# Mutants of a helical minibinder against a Pseudovibrio DUF6950 protein

The starting design was an 87-residue helical minibinder directed at a DUF6950 domain-containing protein from Pseudovibrio. All structures and outcomes here were computed, and no affinity was measured.

Target sequence, possibly one domain of the protein: MKLEDFTALRGREPFLLGSADCCLVLADWAVACGHPDGAAHLRGTYQTNAEFIAIAEKRGGLVELVGECAGLAGIPETSKRVCGVIGVVGSTHNPLRQWGAIWNGGAWLVRMREGFIPTHAYCLKMWGPVNG

Starting design: RTLREVYESSSEAQRELSYIVLDILERELKGRGLKNVKGISAEEIREAIRRLLREAGVDSEEDAEVIFEAYEKHKKNPPEELKRLFV

In silico complex, binder last:
Amino acid sequence: MKLEDFTALRGREPFLLGSADCCLVLADWAVACGHPDGAAHLRGTYQTNAEFIAIAEKRGGLVELVGECAGLAGIPETSKRVCGVIGVVGSTHNPLRQWGAIWNGGAWLVRMREGFIPTHAYCLKMWGPVNG
Amino acid sequence: RTLREVYESSSEAQRELSYIVLDILERELKGRGLKNVKGISAEEIREAIRRLLREAGVDSEEDAEVIFEAYEKHKKNPPEELKRLFV
């Protein structure tokens, strides 16, 4: 599936923590591209932001959590920004200002309540390629 | 939607843009050994923004201008978390 089609389809769904949020959407994108679901064990395990933060903290932070899920999906760490690459973006020192994102070729797309929001936040780590 | 369109219509995007400005300023101040932006010119901020985008492989003067406009807005009326950077 092309990223543009994915974001058009998924950006109109309700934003729901534990199913359609800024982090699980990375796993949804990988699955749409034919990868295993690296986040299957997380789906439905949290309903609040505080619960998600606690899960990420137990795993060593959001970068470590996303990296574990990427590893289960067979998606290696990369330094090459190509369309569809997944990443964690935001603050290098405030873990409450970090988000999962997908690179669209010109900006990082973060799934928020209003849909996929383009941002130029700093990239902390990224994984790819995500093959469609 | 462009970065400008989202910034103009989305409070979530406006907050994201404020964090980009904060991160740029923190990096510039640390790299220069400064405590606030008093010693940094508007042109130096523009260059820092261009450097951010260039590091990401982005060649977009429009996006650079959107970020710079957000910086100028915060300079005029800084949110609480940025106030001490603009003394």
């Amino acid at each position: 599936m092309k990223l543009e089609d994915f974001t058009a389809l998924r950006g109109r769904e309700p934003f729901l923590l534990g199913s359609a949020d800024c982090c699980l959407v990375l796993a949804d994108w990988a699955v749409a591209c034919g990868h295993p679901d690296g986040a299957a064990h997380l789906r439905g395990t949290y309903q609040t932001n505080a619960e998600f933060i606690a899960i990420a903290e137990k795993r060593g932070g959001l970068v470590e959590l996303v990296g574990e899920c990427a590893g289960l999906a067979g998606i290696p760490e990369t330094s090459k920004r190509v369309c569809g690459v997944i990443g964690v973006v935001g603050s290098t020192h405030n873990p409450l200002r970090q988000w999962g994102a997908i690179w669209n070729g010109g900006a990082w797309l973060v799934r928020m309540r209003e849909g996929f929001i383009p941002t130029h936040a700093y990239c902390l780590k990224m994984w790819g390629p995500v093959n469609g | 939607r462009t970065l400008r369109e989202v910034y103009e219509s989305s409070s979530e995007a406006q907050r994201e843009l404020s964090y980009i400005v904060l991160d740029i300023l923190e990096r510039e101040l640390k790299g220069r050994g400064l405590k606030n932006v008093k010693g940094i010119s508007a042109e130096e901020i523009r260059e820092a923004i261009r450097r951010l985008l260039r590091e990401a492989g982005v060649d977009s003067e429009e996006d650079a201008e959107v970020i710079f406009e957000a910086y100028e807005k915060h300079k005029k009326n800084p949110p609480e978390e940025l106030k001490r950077l603009f003394v």

Binder helix 2 ran across the target's strands and loops. Its Glu12 hydrogen-bonded to the backbone of target Arg113 and Glu114, its Glu16 lay against target Trp99 and Met112, and its Asp23 formed a salt bridge with target Arg97. Binder Ile20, Leu53, Val58 and Asp63 gathered around target His120.

Each mutant was made from, and compared with, the best design so far, called the reference. All mutations were in the binder.

## E26T + A56Y

With E26T + A56Y, the binder's engagement with the target was predicted to be greatly impaired. Binder Glu26 had only brushed target His93 and Arg97, and binder Ala56 had grazed target Arg81 and Trp103. The mutant could not be placed reliably, and neither mutation could be blamed separately.

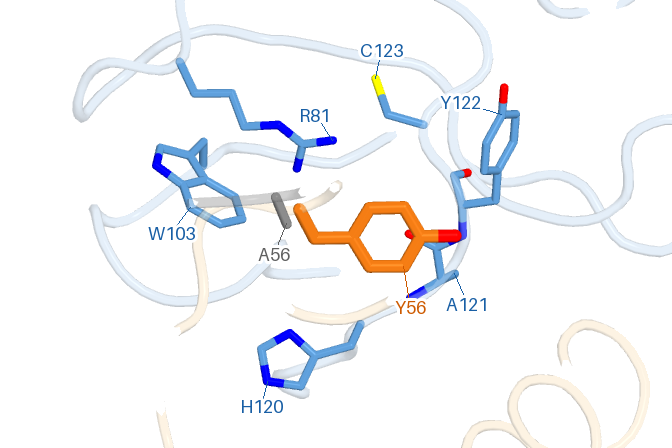
A56Y laid onto the reference pose, with the old side chain gray, the new one orange, and target residues including Arg81, Trp103 and His120 blue. The close-ups each come from a single predicted structure, whose polar contacts are dashed; the discussion ignores those that don't recur across predictions.

## S11N

Modeling suggested that S11N loosened binding. Binder Ser11, early in helix 2, had made marginal contact with target Glu114. The mutant had no dependable binding position, so contacts did not explain the loss.

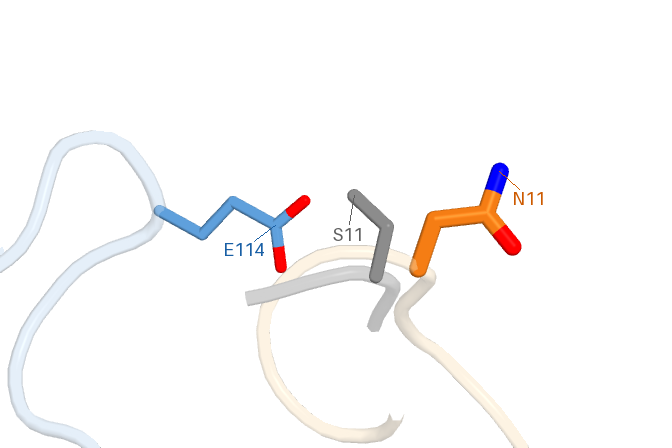
S11N beside target Glu114.

## L52W

The predicted outcome of L52W was a large loss of binding. Binder Leu52, on helix 3, had scarcely reached target His120, and the mutant's placement was uncertain. The bulky indole may have been hard to accommodate in this sequence background.

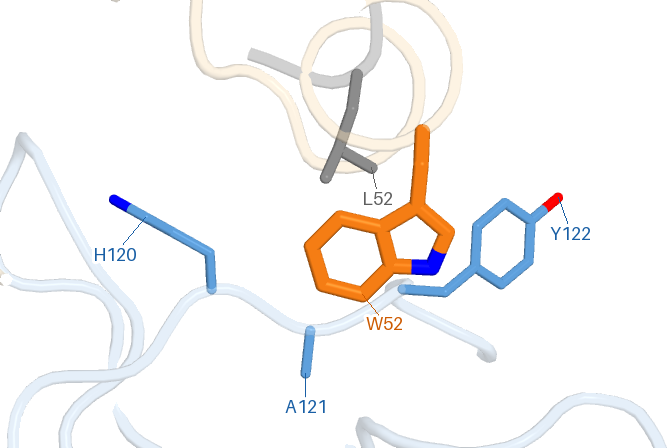
L52W with target His120, Ala121 and Tyr122.

## A56Q

A56Q was expected to leave the binder binding far more tightly. Where alanine had offered little, glutamine rested against target Arg81 and hydrogen-bonded to target Trp108 and the backbone of His120 and Ala121. Its length and its amide, both donor and acceptor, plausibly suited these polar groups. Helix 2 also gained contacts with target Thr119, Ala121 and Tyr122. This mutant became the reference.

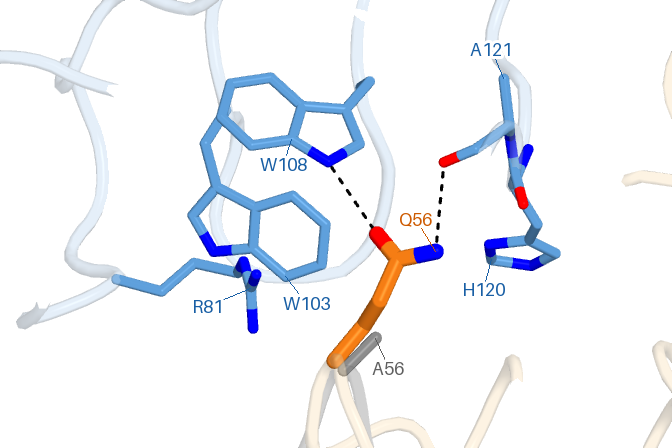
A56Q among target Arg81, Trp103, Trp108, His120 and Ala121.

## I67Y

The complex bearing I67Y was predicted to be looser than the reference. Binder Ile67, on helix 4, had leaned on target His120; tyrosine kept that contact and added a hydrogen bond to the histidine's backbone. However, binder Ile20 lost target His120, and binder Gln56 lost its bond to target Trp108, suggesting that the ring disturbed its neighbors.

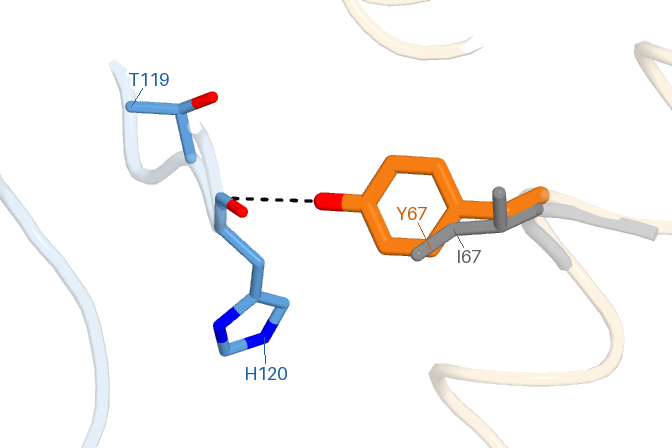
I67Y beside target Thr119 and His120.

## L52Y + V58S

When the binder took on L52Y + V58S, its computed engagement fell sharply. Binder Leu52 had lain against target Tyr122, whereas tyrosine hydrogen-bonded to the target backbone at His120 and Tyr122. Serine largely gave up the hold of binder Val58 on target His120, and helix 2 lost contacts with target Trp99 and Arg97. Either mutation could have contributed.

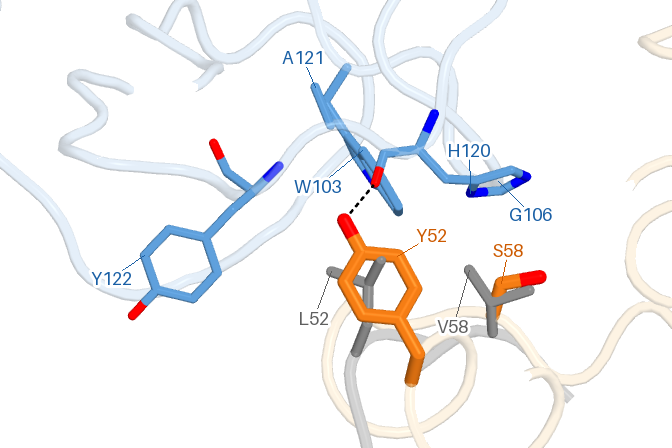
L52Y + V58S with target Trp103, Gly106, His120, Ala121 and Tyr122.

## E12N + L53H

The model indicated that E12N + L53H greatly loosened binding. Binder Glu12 had gripped the target loop from Met112 to Glu114, and binder Leu53 had flanked target His120. With both sites altered and no trustworthy pose, the cause remained unresolved.

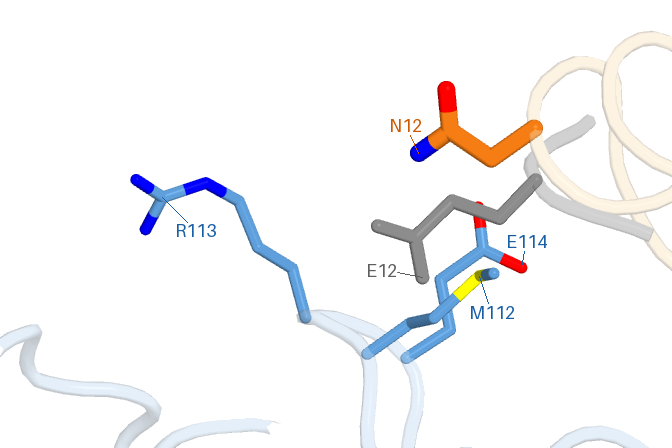
E12N laid onto the reference pose, near target Met112, Arg113 and Glu114.

## A13G

A13G brought no real change in predicted binding. Alanine and glycine alike only skimmed target Ile117, so this methyl group on helix 2 apparently mattered little. The mutation was not carried forward.

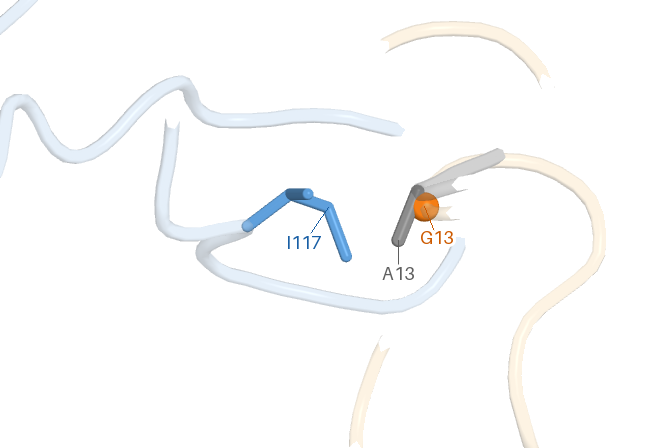
A13G beside target Ile117.

## R1Q + L52Y

R1Q + L52Y left the binder binding far less tightly in the prediction. Neither residue at binder position 1 contacted the target steadily. Binder Tyr52 again traded leucine's packing against target Tyr122 for backbone hydrogen bonds, while binder Tyr19 again lost target Trp99 and binder Leu22 lost target Arg97. The repetition cast suspicion on L52Y, although it was never tested alone.

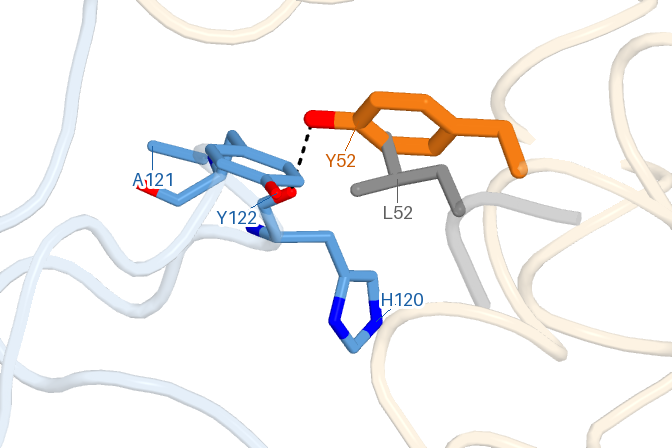
L52Y with target His120, Ala121 and Tyr122.

## I67V

The modeled complex bearing I67V was much looser than the reference. The shorter valine no longer held target His120, and helix 2 lost contacts with target Ala121 and Tyr122. Taken with I67Y, this suggested a close size requirement that isoleucine met.

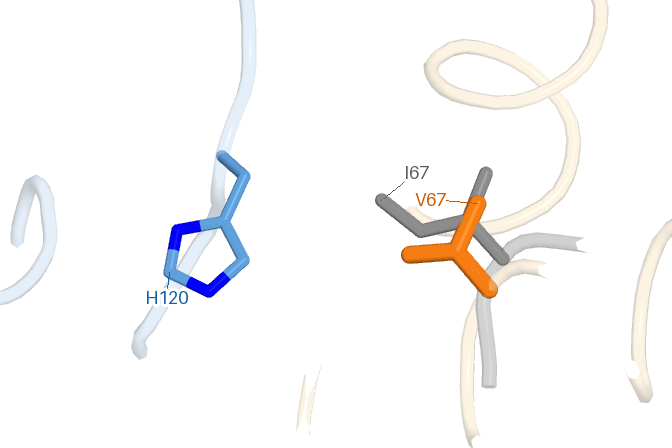
I67V beside target His120.

## L52I

With L52I, engagement was expected to be severely impaired. Isoleucine lost leucine's contact with target Tyr122 and found no steady replacement, while binder Asp23 came away from target Ser91 and Tyr122. Since the two side chains are isomers, shape probably mattered: branching next to the backbone may have limited reach.

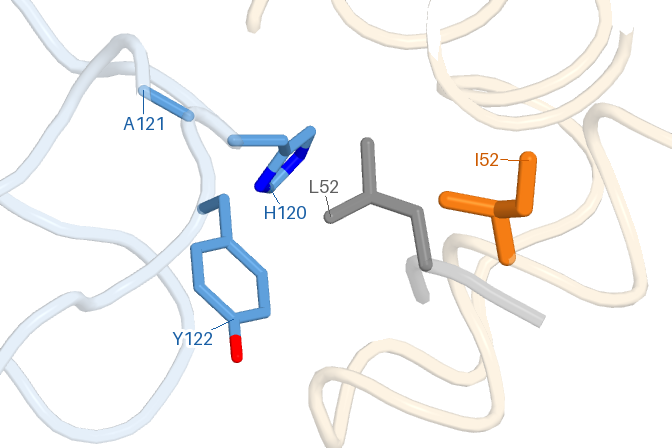
L52I with target His120, Ala121 and Tyr122.

## L3W + Q56L

Modeling suggested that L3W + Q56L loosened binding greatly, and no reliable pose emerged. Binder Leu3 had sat at the fringe of target Pro118 and His120. A leucine side chain could not reproduce the hydrogen bonds of binder Gln56, a plausible cost, although the added tryptophan might also have interfered.

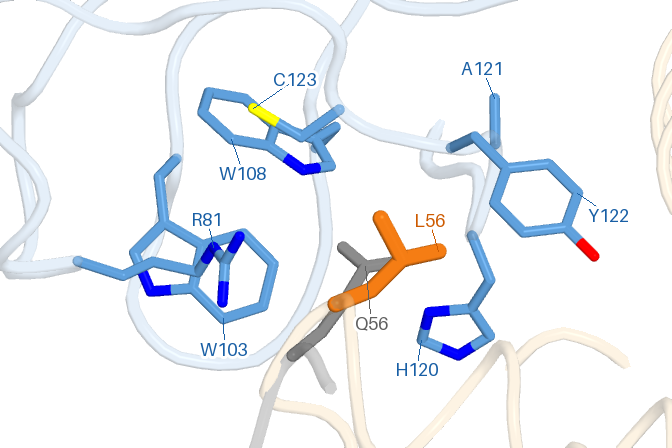
Q56L laid onto the reference pose, with target residues including Arg81, Trp108, His120 and Ala121.

## Q56E

The computed outcome of Q56E was a loss of binding. Glutamate formed a salt bridge with target Arg81 and bonded to the backbone of target Cys123, but gave up glutamine's bonds to target Trp108, His120 and Ala121. Charge pairing apparently did not compensate for losing the amide's ability to donate hydrogen bonds.

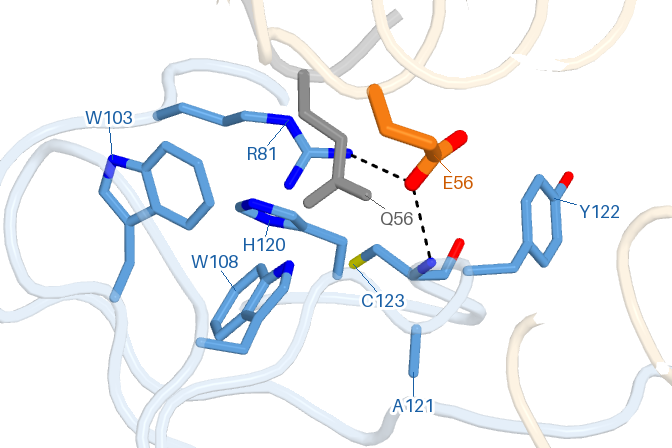
Q56E with target residues including Arg81, Trp108, Tyr122 and Cys123.

## E26K + Q56G

E26K + Q56G was predicted to leave the binder far more weakly bound. In the reference, binder Glu26 formed a salt bridge with target Arg97; lysine, sharing arginine's charge, made no lasting contact. Glycine removed the side chain of binder Gln56 and its hydrogen bonds, and may have softened helix 3. The effects could not be separated.

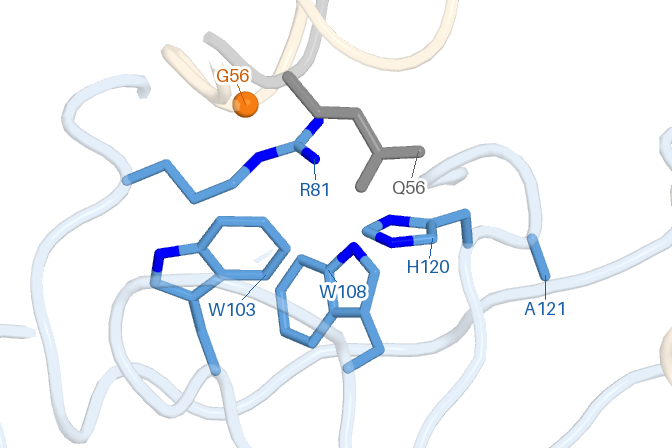
Q56G among target Arg81, Trp103, Trp108, His120 and Ala121.

## I20T

The complex bearing I20T was predicted to be tighter than the reference. Binder Ile20 had rested against target His120 and Ala121, whereas threonine hydrogen-bonded to the His120 backbone. A small hydroxyl-bearing residue seemed to suit this accessible stretch of main chain, even though binder Glu16 lost its contacts with target Thr119. The reference now carried I20T + A56Q.

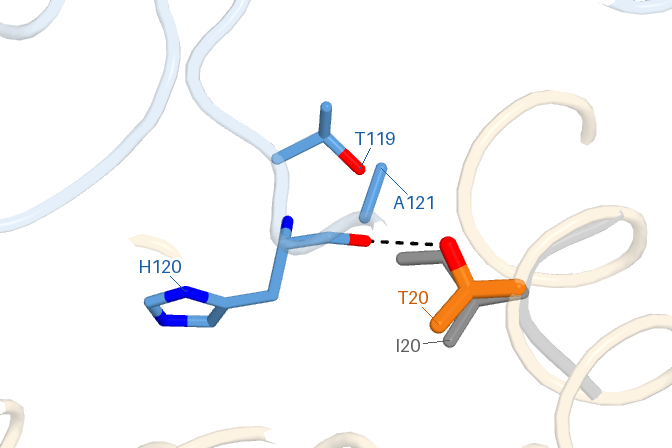
I20T with target Thr119, His120 and Ala121.

## E55Y

On taking up E55Y, the binder showed impaired engagement in the model. Binder Glu55 had lightly touched target Arg81 and Tyr122, and tyrosine bonded to that arginine only through its own backbone. Next door, binder Gln56 lost hydrogen bonds to target Arg81 and Ala121, which may have accounted for the decline.

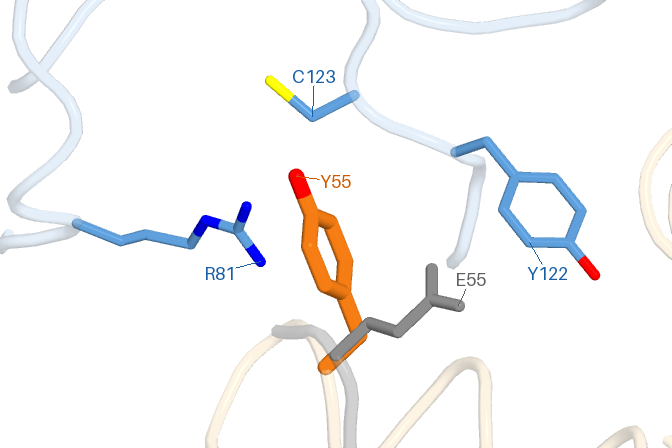
E55Y with target Arg81, Tyr122 and Cys123.

## E12D + L53Y

The modeled complex suggested that E12D + L53Y greatly loosened binding. Aspartate retained the hydrogen bonds to the target backbone at Arg113 and Glu114, and tyrosine, like leucine, lay against target His120. Yet binder Thr20 lost its bond to that histidine, and binder Asp23 and Ile24 lost target Tyr122. Either the shorter acid or the larger ring could have shifted helix 2.

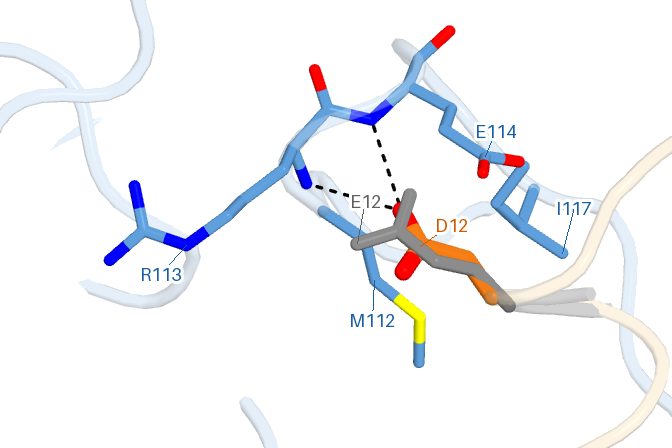
E12D with target Met112, Arg113, Glu114 and Ile117.

## E16L + L52W

The predicted outcome of E16L + L52W was a gain in binding. Binder Leu16 kept glutamate's contacts with target Trp99 and Met112 and added target Val110, Ile117 and Thr119, a largely nonpolar patch that plausibly preferred a hydrocarbon to a charge. Binder Trp52 spread across target His120, Ala121 and Tyr122 and hydrogen-bonded to the tyrosine, which had been leucine's only steady partner.

L52W alone had fared very poorly in the starting design, so its effect may have depended on the other mutations, or E16L may have outweighed a cost. Neither could be credited alone, and both were kept.

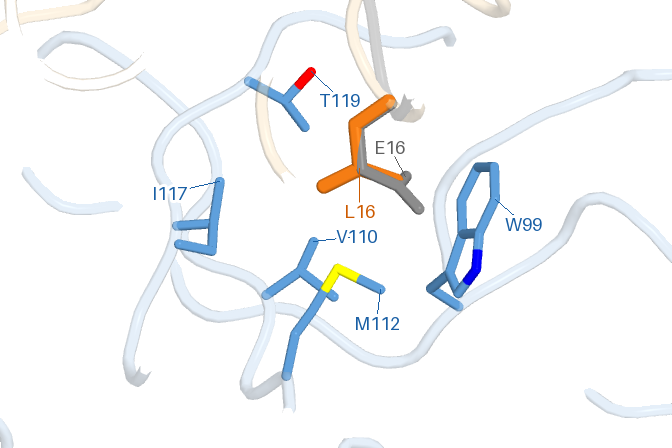
E16L against target Trp99, Val110, Met112, Ile117 and Thr119.

## E16L + I20T + L52W + A56Q

This combination ranked best overall, with a confidently modeled interface and far better predicted binding than the start.

Final design: RTLREVYESSSEAQRLLSYTVLDILERELKGRGLKNVKGISAEEIREAIRRWLREQGVDSEEDAEVIFEAYEKHKKNPPEELKRLFV

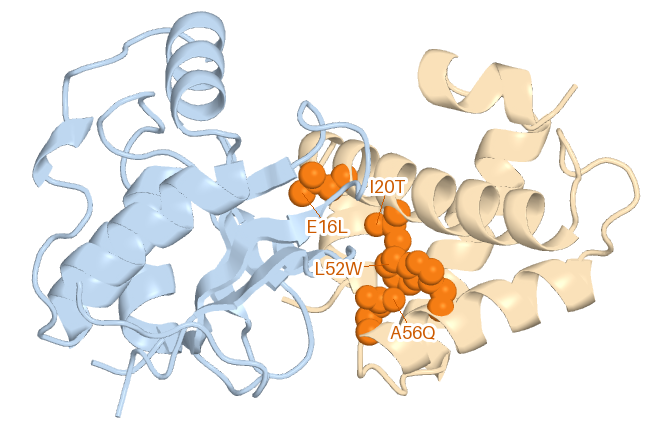
The final complex, with the target pale blue, the binder pale orange, and side chains that differ from the start as orange spheres.

## What the target wanted from a binder

Along binder helix 2, the predictions favored a small hydrogen-bonding threonine at position 20 and, as part of a pair, a nonpolar leucine at 16 facing the patch around target Trp99. The best design retained binder Glu12 against the target's Met112 to Glu114 loop, binder Tyr19 against target Arg97 and Trp99, and acids at binder positions 23 and 26 near target Arg97 and His93.

On binder helix 3, glutamine at 56 gave the largest predicted gain and outranked alanine and glutamate, although its only steady contact in the final model was from its backbone to target Arg81. Binder position 52 accommodated leucine, or tryptophan in the final background. Around target His120, the favored designs kept aliphatic side chains at binder positions 53, 58 and 67, alongside the hydrogen-bonding binder Asp63.

The predictions argued against resizing binder Ile67, and against asparagine at 11, isoleucine at 52 or tyrosine at 55. Tyrosine at 52 and leucine or glycine at 56 also fared badly, though only tested in pairs. A new hydrogen bond or salt bridge often failed to improve predicted binding when helix 2 lost packing elsewhere.